# Antibody Fv designs against an ArsR-type helix-turn-helix protein

The starting design was an antibody Fv modelled against an HTH arsR-type domain-containing protein from Enterobacterales, possibly one domain of a longer protein. All structures were computed, as was every gain, loss or preservation of binding; nothing was measured.

Target sequence: MHDLSDEFQRANEAQFFLKSISNPSRLLILCALMKTPGLSNSEIATLCGLSVSSTSQYLVKMIDIGILERKKTGKEAHYSIKDERVIEVLTILKKIF

Starting design: VH: EVQLVQSGAEVKKPGDSLKISCKGSGYTSTRSRIGWVRQKPGKGLEWMGIILYSVEFTRYSPSSLGQVSISVDKSISTAYLQWSSLKASDTAMYYCARRERSGGTPTSPRGLFYWGQGTLVTVSS VL: QSVLTQPPSVSAAPGQKVTISCSGSNSYTESDGVSWYQQLPETAPKLLIYENNKRRSGIPDRFSGSKSGTSATLGITGLQTGDEADYYCGTSDSSITAAVFGTGTKVTVL

Co-folded model of the target and the binder:
């Protein structure tokens, strides 16, 4: 017999995930990284039309919540998608919108 | 007991088309992701690209982009690697491979846990 | 362009230890990403180590992995004739983006 509390827990997890990406700037950054993994902050900022400062704030938050990962090569940090559910959701969103 | 079973060896001529397959079993296929790895005679392993079954998202390595096509038929849990016009330089062993689990959450183990047995493709006049 | 460089070959007598380095131009300092694969002659690759130092179930503890900065190392102690194979390191920044394989190391058992 399915327990409604299990389904509610899964819904909460989905809510956390959806909230983590439900911002136009975050969506633009994630689309850029889906197309080209390993971009630097300045490359992302240029592609998305954001300031470097604003881009940095979004990137730090998305790393903190497990959406992105960061790799440092010398002086520059490079970013890629860590939570692969982002790829699945963004692919669907691009088909719908 | 995850298994990846690939189609049999192929002997082809330059200019031929070819589609090789990788059939998966022992796991939920709808969220699978299957990568393709090439190994030319006497050479190392070379990543070719990946397909994410759920949304049929593909990403190719630079050397494979525009040279080969990766696809899936989800109804039979089968991934494909396809050439429209083979070259002699396509002579290689081709492996399909996948991660331990289909979901790519931050806690999912990385690494290619499951490999097909390989499909040898020989392209010669 | 990411290149994972390995020595072309290493060799040792049975019972000895070998180590195989894997070094790259990029570092995954916050990543759990280095894997090691064994390819016995005429067979498909087999995963030994994932996430830098975790052994796949069924792999003997004489195989070990470690990572420091941009360099990773596979260690094989108690070398056996059955360990004669090609060994590849690999990284993935996610399973979606790419796997990058090292240049490969032939282990010869003297």
């Amino acid at each position: 017999m399915h327990d409604l509390s299990d389904e509610f827990q899964r819904a909460n997890e989905a809510q956390f995930f959806l909230k983590s990406i439900s911002n136009p700037s975050r969506l633009l950054i994630l689309c850029a990284l889906m197309k080209t993994p390993g971009l630097s902050n300045s490359e992302i900022a240029t592609l998305c039309g954001l300031s470097v400062s604003s881009t940095s704030q979004y990137l730090v938050k998305m790393i903190d919540i497990g959406i992105l990962e960061r790799k440092k090569t010398g002086k520059e940090a490079h970013y890629s998608i860590k939570d692969e559910r982002v790829i699945e959701v963004l692919t669907i969103l691009k088909k719908i919108f | 007991e995850v298994q990846l079973v690939q189609s049999g060896a192929e002997v082809k001529k330059p200019g031929d088309s070819l589609k090789i397959s990788c059939k998966g079993s022992g796991y939920t296929s709808t969220r699978s992701r299957i990568g393709w790895v090439r190994q030319k005679p006497g050479k190392g392993l070379e990543w070719m690209g990946i397909i994410l079954y759920s949304v049929e998202f593909t990403r190719y390595s630079p050397s494979s982009l525009g040279q080969v096509s990766i696809s899936v038929d989800k109804s039979i849990s089968t991934a494909y690697l396809q050439w429209s016009s083979l070259k002699a330089s396509d002579t290689a062993m081709y492996y399909c491979a996948r991660r331990e689990r289909s979901g790519g959450t931050p806690t999912s183990p990385r690494g290619l846990f499951y490999w097909g047995q390989g499909t040898l493709v020989t392209v010669s006049s | 362009q990411s290149v994972l460089t390995q020595p072309p070959s290493v060799s040792a007598a049975p019972g000895q230890k070998v180590t195989i380095s894997c070094s790259g131009s990029n570092s995954y300092t916050e990543s759990d990403g280095v894997s090691w694969y064994q390819q016995l002659p005429e067979t498909a690759p087999k995963l030994l180590i994932y996430e830098n130092n975790k052994r796949r179930s069924g792999i003997p503890d004489r195989f070990s992995g470690s990572k420091s900065g941009t360099s990773a190392t596979l260690g094989i102690t108690g070398l056996q004739t059955g360990d004669e194979a090609d060994y590849y390191c690999g990284t993935s920044d996610s399973s979606i983006t790419a796997a990058v394989f090292g240049t490969g190391t032939k282990v010869t058992v003297l």

Numbering is sequential along each chain. Antibody residues are marked heavy or light, and unmarked residues belong to the target.

The heavy chain sat over the helix bearing E84 and E88. Heavy R33 and R99 formed salt bridges with E84, while heavy R31 paired with E88 and heavy S54 hydrogen-bonded to it. Heavy L52, V55 and F57 covered a largely nonpolar patch around M34, I87, T91 and I92, and heavy R59 bonded to the backbone of M34 and K35. Light I96 rested against E84 and I87, and light Y28 against K71. Each design below was made from the incumbent, the best so far, and compared with it.

## Design 1

Heavy V55H and T105P with light E30L and S95N gave a far lower predicted affinity. Heavy V55 had nestled against E88, T91 and I92, and heavy T105 against R85, while both light residues were peripheral. The variant could not be placed reliably. A larger, polar histidine may suit the valine's niche poorly, though proline could also have distorted CDR-H3.

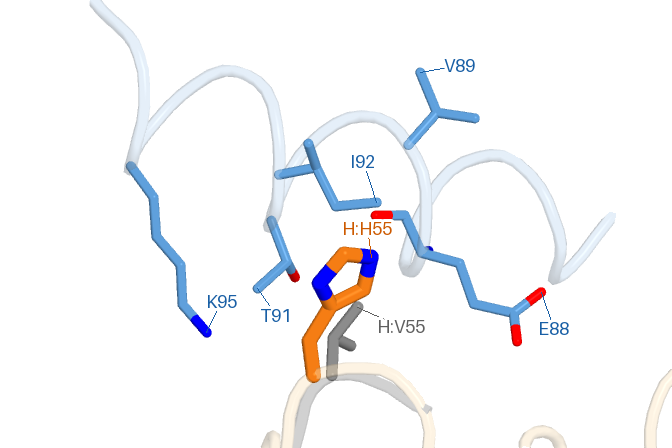
Heavy V55H overlaid on the earlier pose near E88, T91 and I92, with the old side chain gray, the new one orange and target residues blue. These views use one predicted model apiece and draw its polar contacts as dashes; only those that persist from model to model count as bonds in the text.

## Design 2

Heavy T30R and F113Y with light A98P and A99E left predicted affinity about the same. None of these positions held a lasting contact with the target before or after, which probably explains their tolerance. The starting design remained the incumbent.

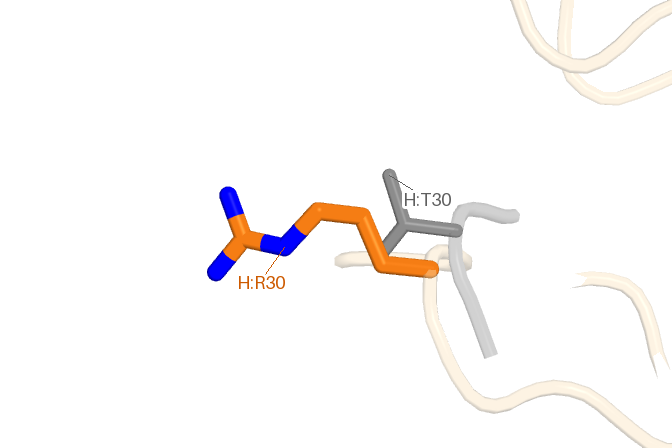
Heavy T30R, with no target residue close enough to draw.

## Design 3

The predicted effect of heavy G111A with light S31N, I96L and A99I was positive, and all four replacements were carried forward. Light L96 lay against E84 and I87 as the isoleucine had, but without its backbone hydrogen bond to E84. The other new residues stayed clear of the target, and heavy R31 lost its salt bridge to E88. These contacts do not explain the gain.

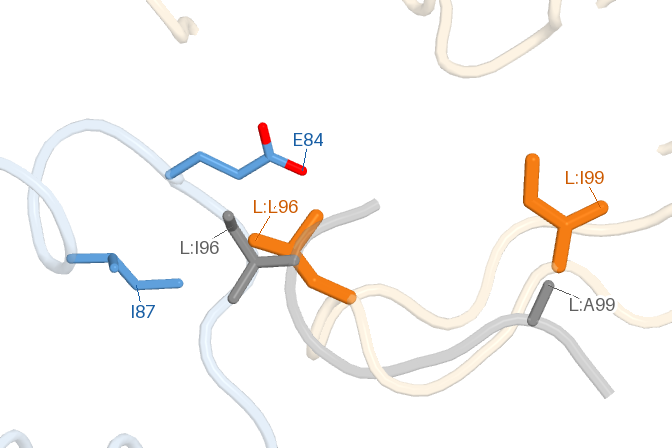
Light I96L and A99I, shown with E84 and I87.

## Design 4

With heavy R33W and light D32N, the Fv was expected to be a stronger binder and became the incumbent. Heavy R33 had formed salt bridges with E84 and E88. The tryptophan hydrogen-bonded to E84 and lay against both it and I87, as suits a broad ring carrying an NH donor. Light N32 only grazed E69 and K71, but removed a negative charge near E69. The Fv also resettled, bringing heavy R101 against R85 and E88. Either replacement could have contributed.

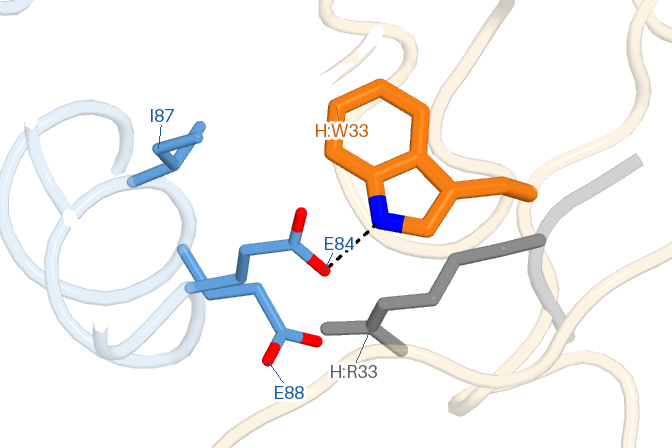
Heavy R33W beside E84, I87 and E88.

## Design 5

Heavy F57S, R101E, G103D and R110K were computed to be strongly unfavorable, and no dependable complex emerged. Heavy F57 had covered M34 and I87, while heavy R101 and R110 had paired with E88 and E84, respectively. Serine offers little nonpolar surface, and the new carboxylates at heavy 101 and 103 would probably have been repelled by the acidic helix.

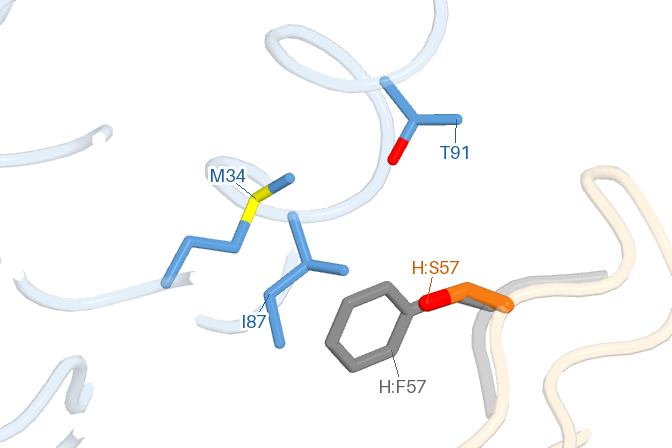
Heavy F57S overlaid on the earlier pose near M34, I87 and T91.

## Design 6

Predicted affinity was lower with light D93P and S95P. Light P93 made a backbone hydrogen bond to K71, which the aspartate had only skimmed, and light 95 moved from P37 to I81 and E84. In the altered pose, however, heavy W33 and R101 lost their close fit against E84, which may have outweighed the new contacts.

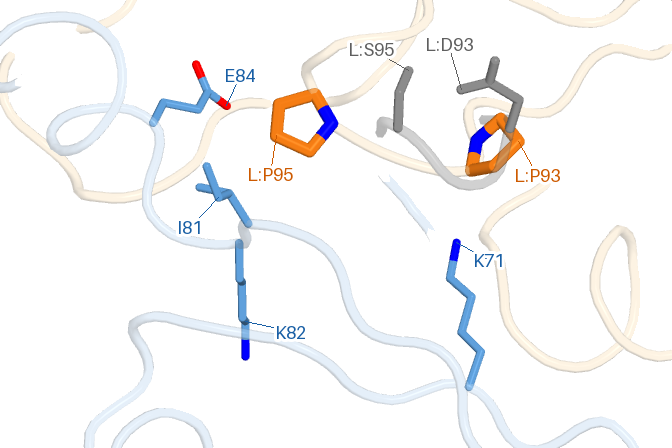
Light S95P and D93P near K71, I81 and E84, with the old binder overlaid on the new pose.

## Design 7

Heavy R31H and F57L had a large negative predicted effect. Neither residue at heavy 31 engaged the target. The leucine at heavy 57 merely brushed I87 and T91, whereas phenylalanine had covered M34 and I87, and heavy W33 also came away from I87. In this setting the smaller side chain seemed to loosen the nonpolar cluster.

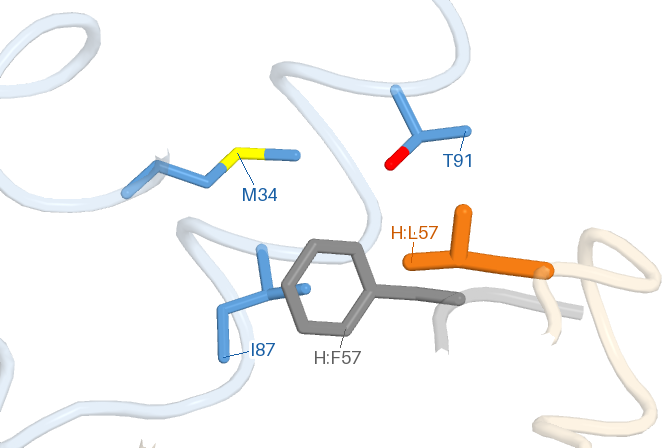
Heavy F57L with M34, I87 and T91.

## Design 8

Combining heavy R59Y, R101P and S102G with light D93N produced a much weaker predicted binder. Heavy Y59 preserved the arginine's bond to the M34 backbone and its contact with P37, and light 93 gave up only a faint touch on K71. The likelier damage lay in CDR-H3, where heavy 101 lost its salt bridge to E88 and heavy 102 its hydrogen bonding to E84.

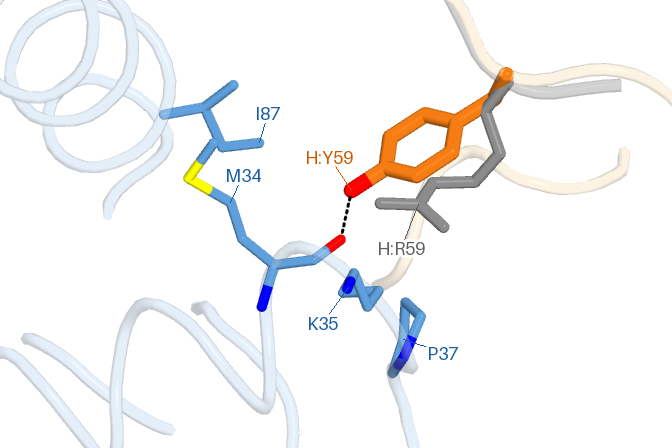
Heavy R59Y beside M34, K35 and P37.

## Design 9

Heavy S102R, G103R and T105S with light T97S were computed to be unfavorable. Heavy S102 had bonded to E84 through both side chain and backbone, but neither new arginine found a partner. Heavy 105 lost a backbone bond to E13, and light 97 its slight contact with E84 and I87. Extra positive charge near an acidic helix was apparently not enough without a geometry that let it pair.

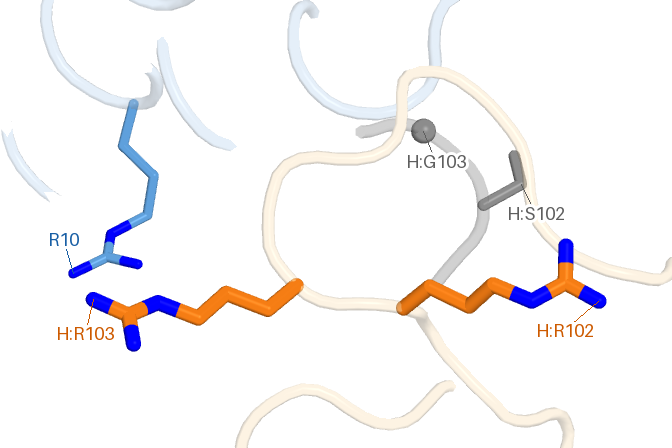
Heavy S102R and G103R with R10, the old binder overlaid on the new pose.

## Design 10

Pairing heavy F57L with light T97S sent predicted affinity far lower, and the binding mode became uncertain. Heavy F57 had lain on M34 and I87, with light T97 at the fringe of E84 and I87. Trimming both may have left I87 poorly covered.

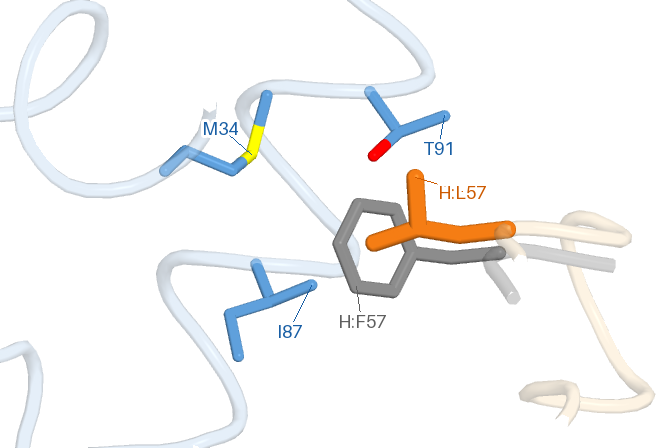
Heavy F57L, shown with M34, I87 and T91.

## Design 11

Heavy F57L and G103R with light S92Q and S95P gave a higher predicted affinity, making a new incumbent. Heavy L57 again made only glancing contact, heavy R103 had no steady partner, and light Q92 stayed at the edge of K71. Light P95, however, left the serine's place by P37 to rest against E84 and I87. As the Fv reoriented, heavy P106 gained a backbone bond with E84, and heavy V55 one with K95.

Three of these replacements had appeared in designs that fared worse, so their value seemed to depend on context. The proline may have supplied cover for I87 that the leucine gave up.

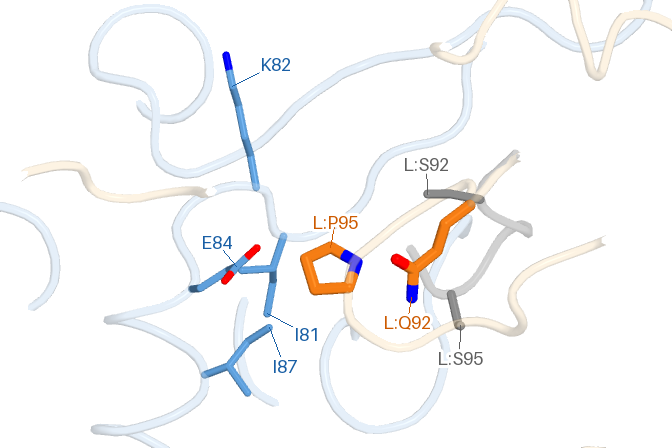
Light S95P and S92Q with I81, E84 and I87, the old binder overlaid on the new pose.

## Design 12

The predicted effect of light S94R and L96K was sharply negative, with no trustworthy placement on the target. Light L96 had fitted among M34, P37 and I87, where a charged lysine would probably be costly to bury. Light S94 had lain loosely near P37, E69, S80 and I81, and arginine may have crowded that space.

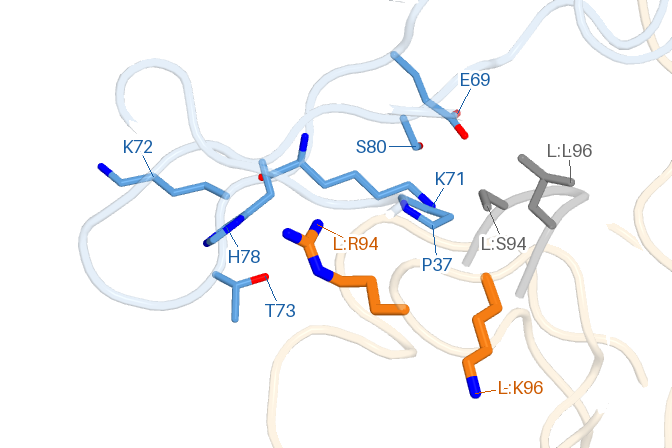
Light L96K and S94R overlaid on the earlier pose near P37, E69, K71 and S80.

## Design 13

With heavy S54R and light P95S, the Fv was expected to be a far weaker binder. No reliable structure was obtained. Heavy S54 had hydrogen-bonded to E88, and a long arginine might not fit there despite its complementary charge. Reverting light P95 also removed the ring that had rested on E84 and I87. The two effects could not be separated.

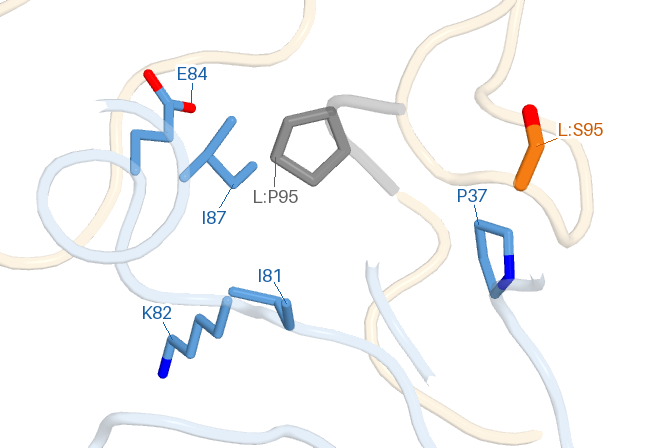
Light P95S overlaid on the earlier pose near I81, E84 and I87.

## Design 14

Heavy R31H and light T29I were computed to be favorable, and both passed into the incumbent. Heavy R31 had lacked a consistent partner, whereas the histidine lay against E88 and hydrogen-bonded to it. Light 29 remained off the interface. Heavy R101 and S108 also gained contacts with E84. The compact histidine is the more obvious explanation, although it was not tested alone and had not engaged E88 in design 7.

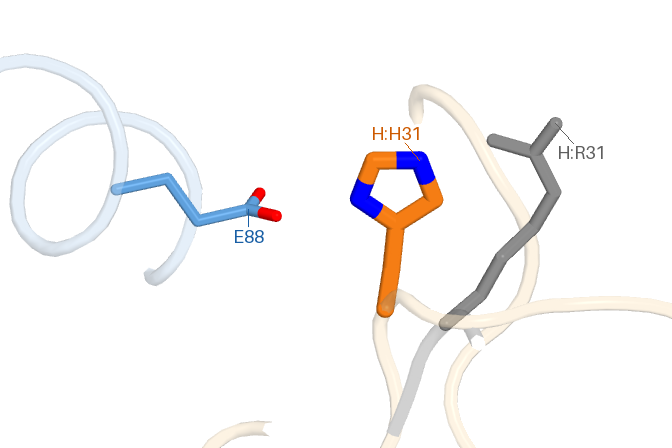
Heavy R31H beside E88.

## Design 15

Predicted affinity fell with heavy R59K and T105K plus light N31D and D93S. Heavy K59 kept the bond to the M34 backbone, and heavy 105 still only skimmed R85. Light D31 stayed against K71 but lost the asparagine's bond to the K72 backbone, plausibly because aspartate lacks an amide donor. Light S93 kept a backbone bond to K71 but could not retain the salt bridge.

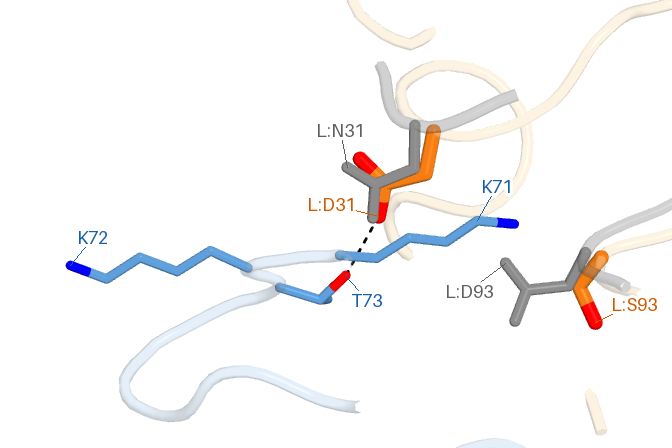
Light N31D and D93S with K71, K72 and T73.

## Design 16

Heavy T105S and light D93P had an essentially neutral predicted effect, so the incumbent stood. Heavy 105 remained marginal to R85. Light P93 gave up the salt bridge to K71 while keeping the backbone bond, suggesting that this charge pair was dispensable here. New contacts with T91 and E84 may have offset losses at R85.

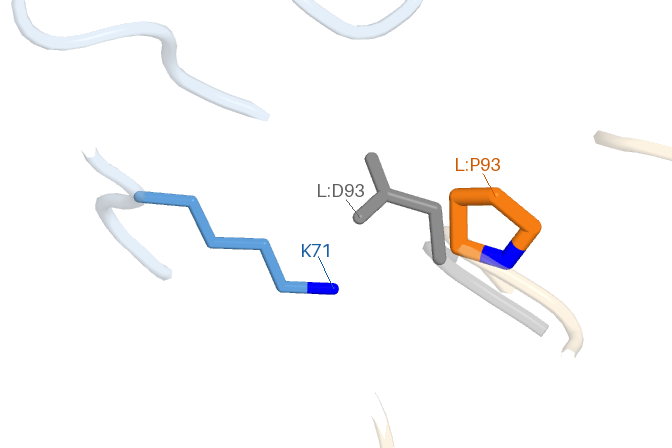
Light D93P beside K71.

## Design 17

Heavy L57V, R99Y and G104A with light D93N lowered predicted affinity greatly and left the complex poorly defined. Tyrosine could not reproduce the salt bridge from heavy R99 to E84, a likely cost. Alanine may also have disturbed the backbone bond from heavy G104 to R85. Valine shortened a side chain already marginal to M34 and I87, and light 93 lost its charge beside K71.

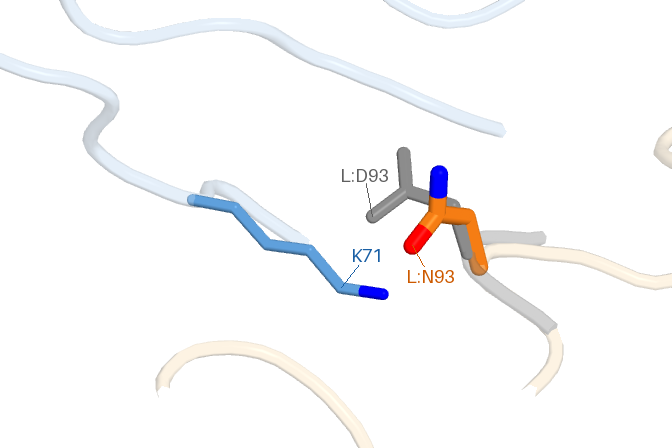
Light D93N with K71.

## Design 18

Heavy R101I and T107S made a weaker predicted binder. Isoleucine still lay against E84 but could not form the arginine's salt bridge to E88, while heavy S107 preserved the contact with K82. Neighboring CDR-H3 backbone bonds to E84 and R85 also disappeared. The missing arginine is the likelier cause, consistent with the poorer results of designs carrying glutamate or proline there.

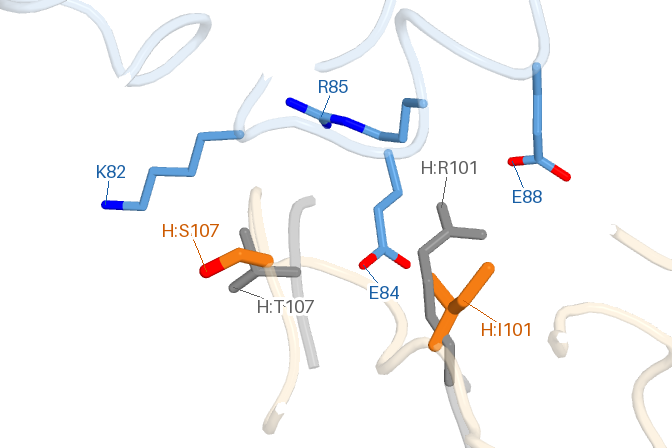
Heavy R101I and T107S with K82, E84, R85 and E88.

## The best design and what the target favors

Design 14 was the best overall, with a confidently modelled interface and a far higher predicted affinity than the start. It carried heavy R31H, R33W, F57L, G103R and G111A, and light T29I, S31N, D32N, S92Q, S95P, I96L and A99I.

Final design: VH: EVQLVQSGAEVKKPGDSLKISCKGSGYTSTHSWIGWVRQKPGKGLEWMGIILYSVELTRYSPSSLGQVSISVDKSISTAYLQWSSLKASDTAMYYCARRERSRGTPTSPRALFYWGQGTLVTVSS VL: QSVLTQPPSVSAAPGQKVTISCSGSNSYIENNGVSWYQQLPETAPKLLIYENNKRRSGIPDRFSGSKSGTSATLGITGLQTGDEADYYCGTQDSPLTAIVFGTGTKVTVL

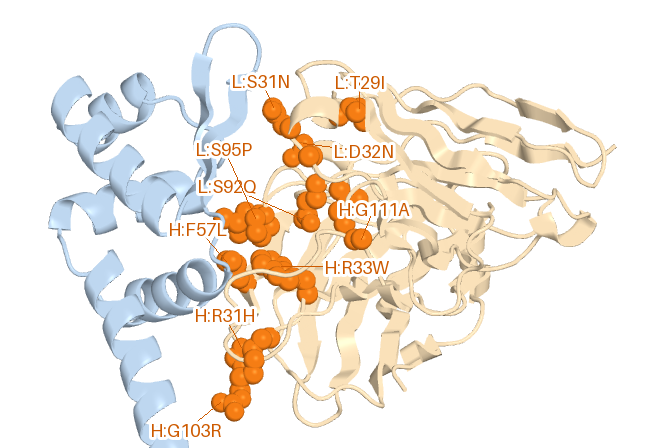
The final complex, with the target pale blue, the binder pale orange and side chains that differ from the start as orange spheres.

The predictions favor surrounding E84 and E88 with well-placed donors and positive charges: arginines at heavy 99 and 101, tryptophan at heavy 33, histidine at heavy 31 and a small serine at heavy 54. Charge alone appears insufficient, since heavy R103 stayed unpaired and close to the like-charged R10.

They also favor nonpolar cover for M34, P37, I87, T91 and I92, supplied by heavy V55 and W33 and light P95 and L96, with leucine at heavy 57 succeeding only alongside light P95. At the edges, the models favor a donor at heavy 59 for the M34 backbone and asparagines at light 31 and 32 around K71 and K72, while the charge at light 93 appears optional.

Because replacements came in groups, the cautions are inferences. The predictions argue against removing the arginines paired with E84 and E88, adding carboxylates near those residues, putting charge into the nonpolar patch, or shrinking its cover without compensation.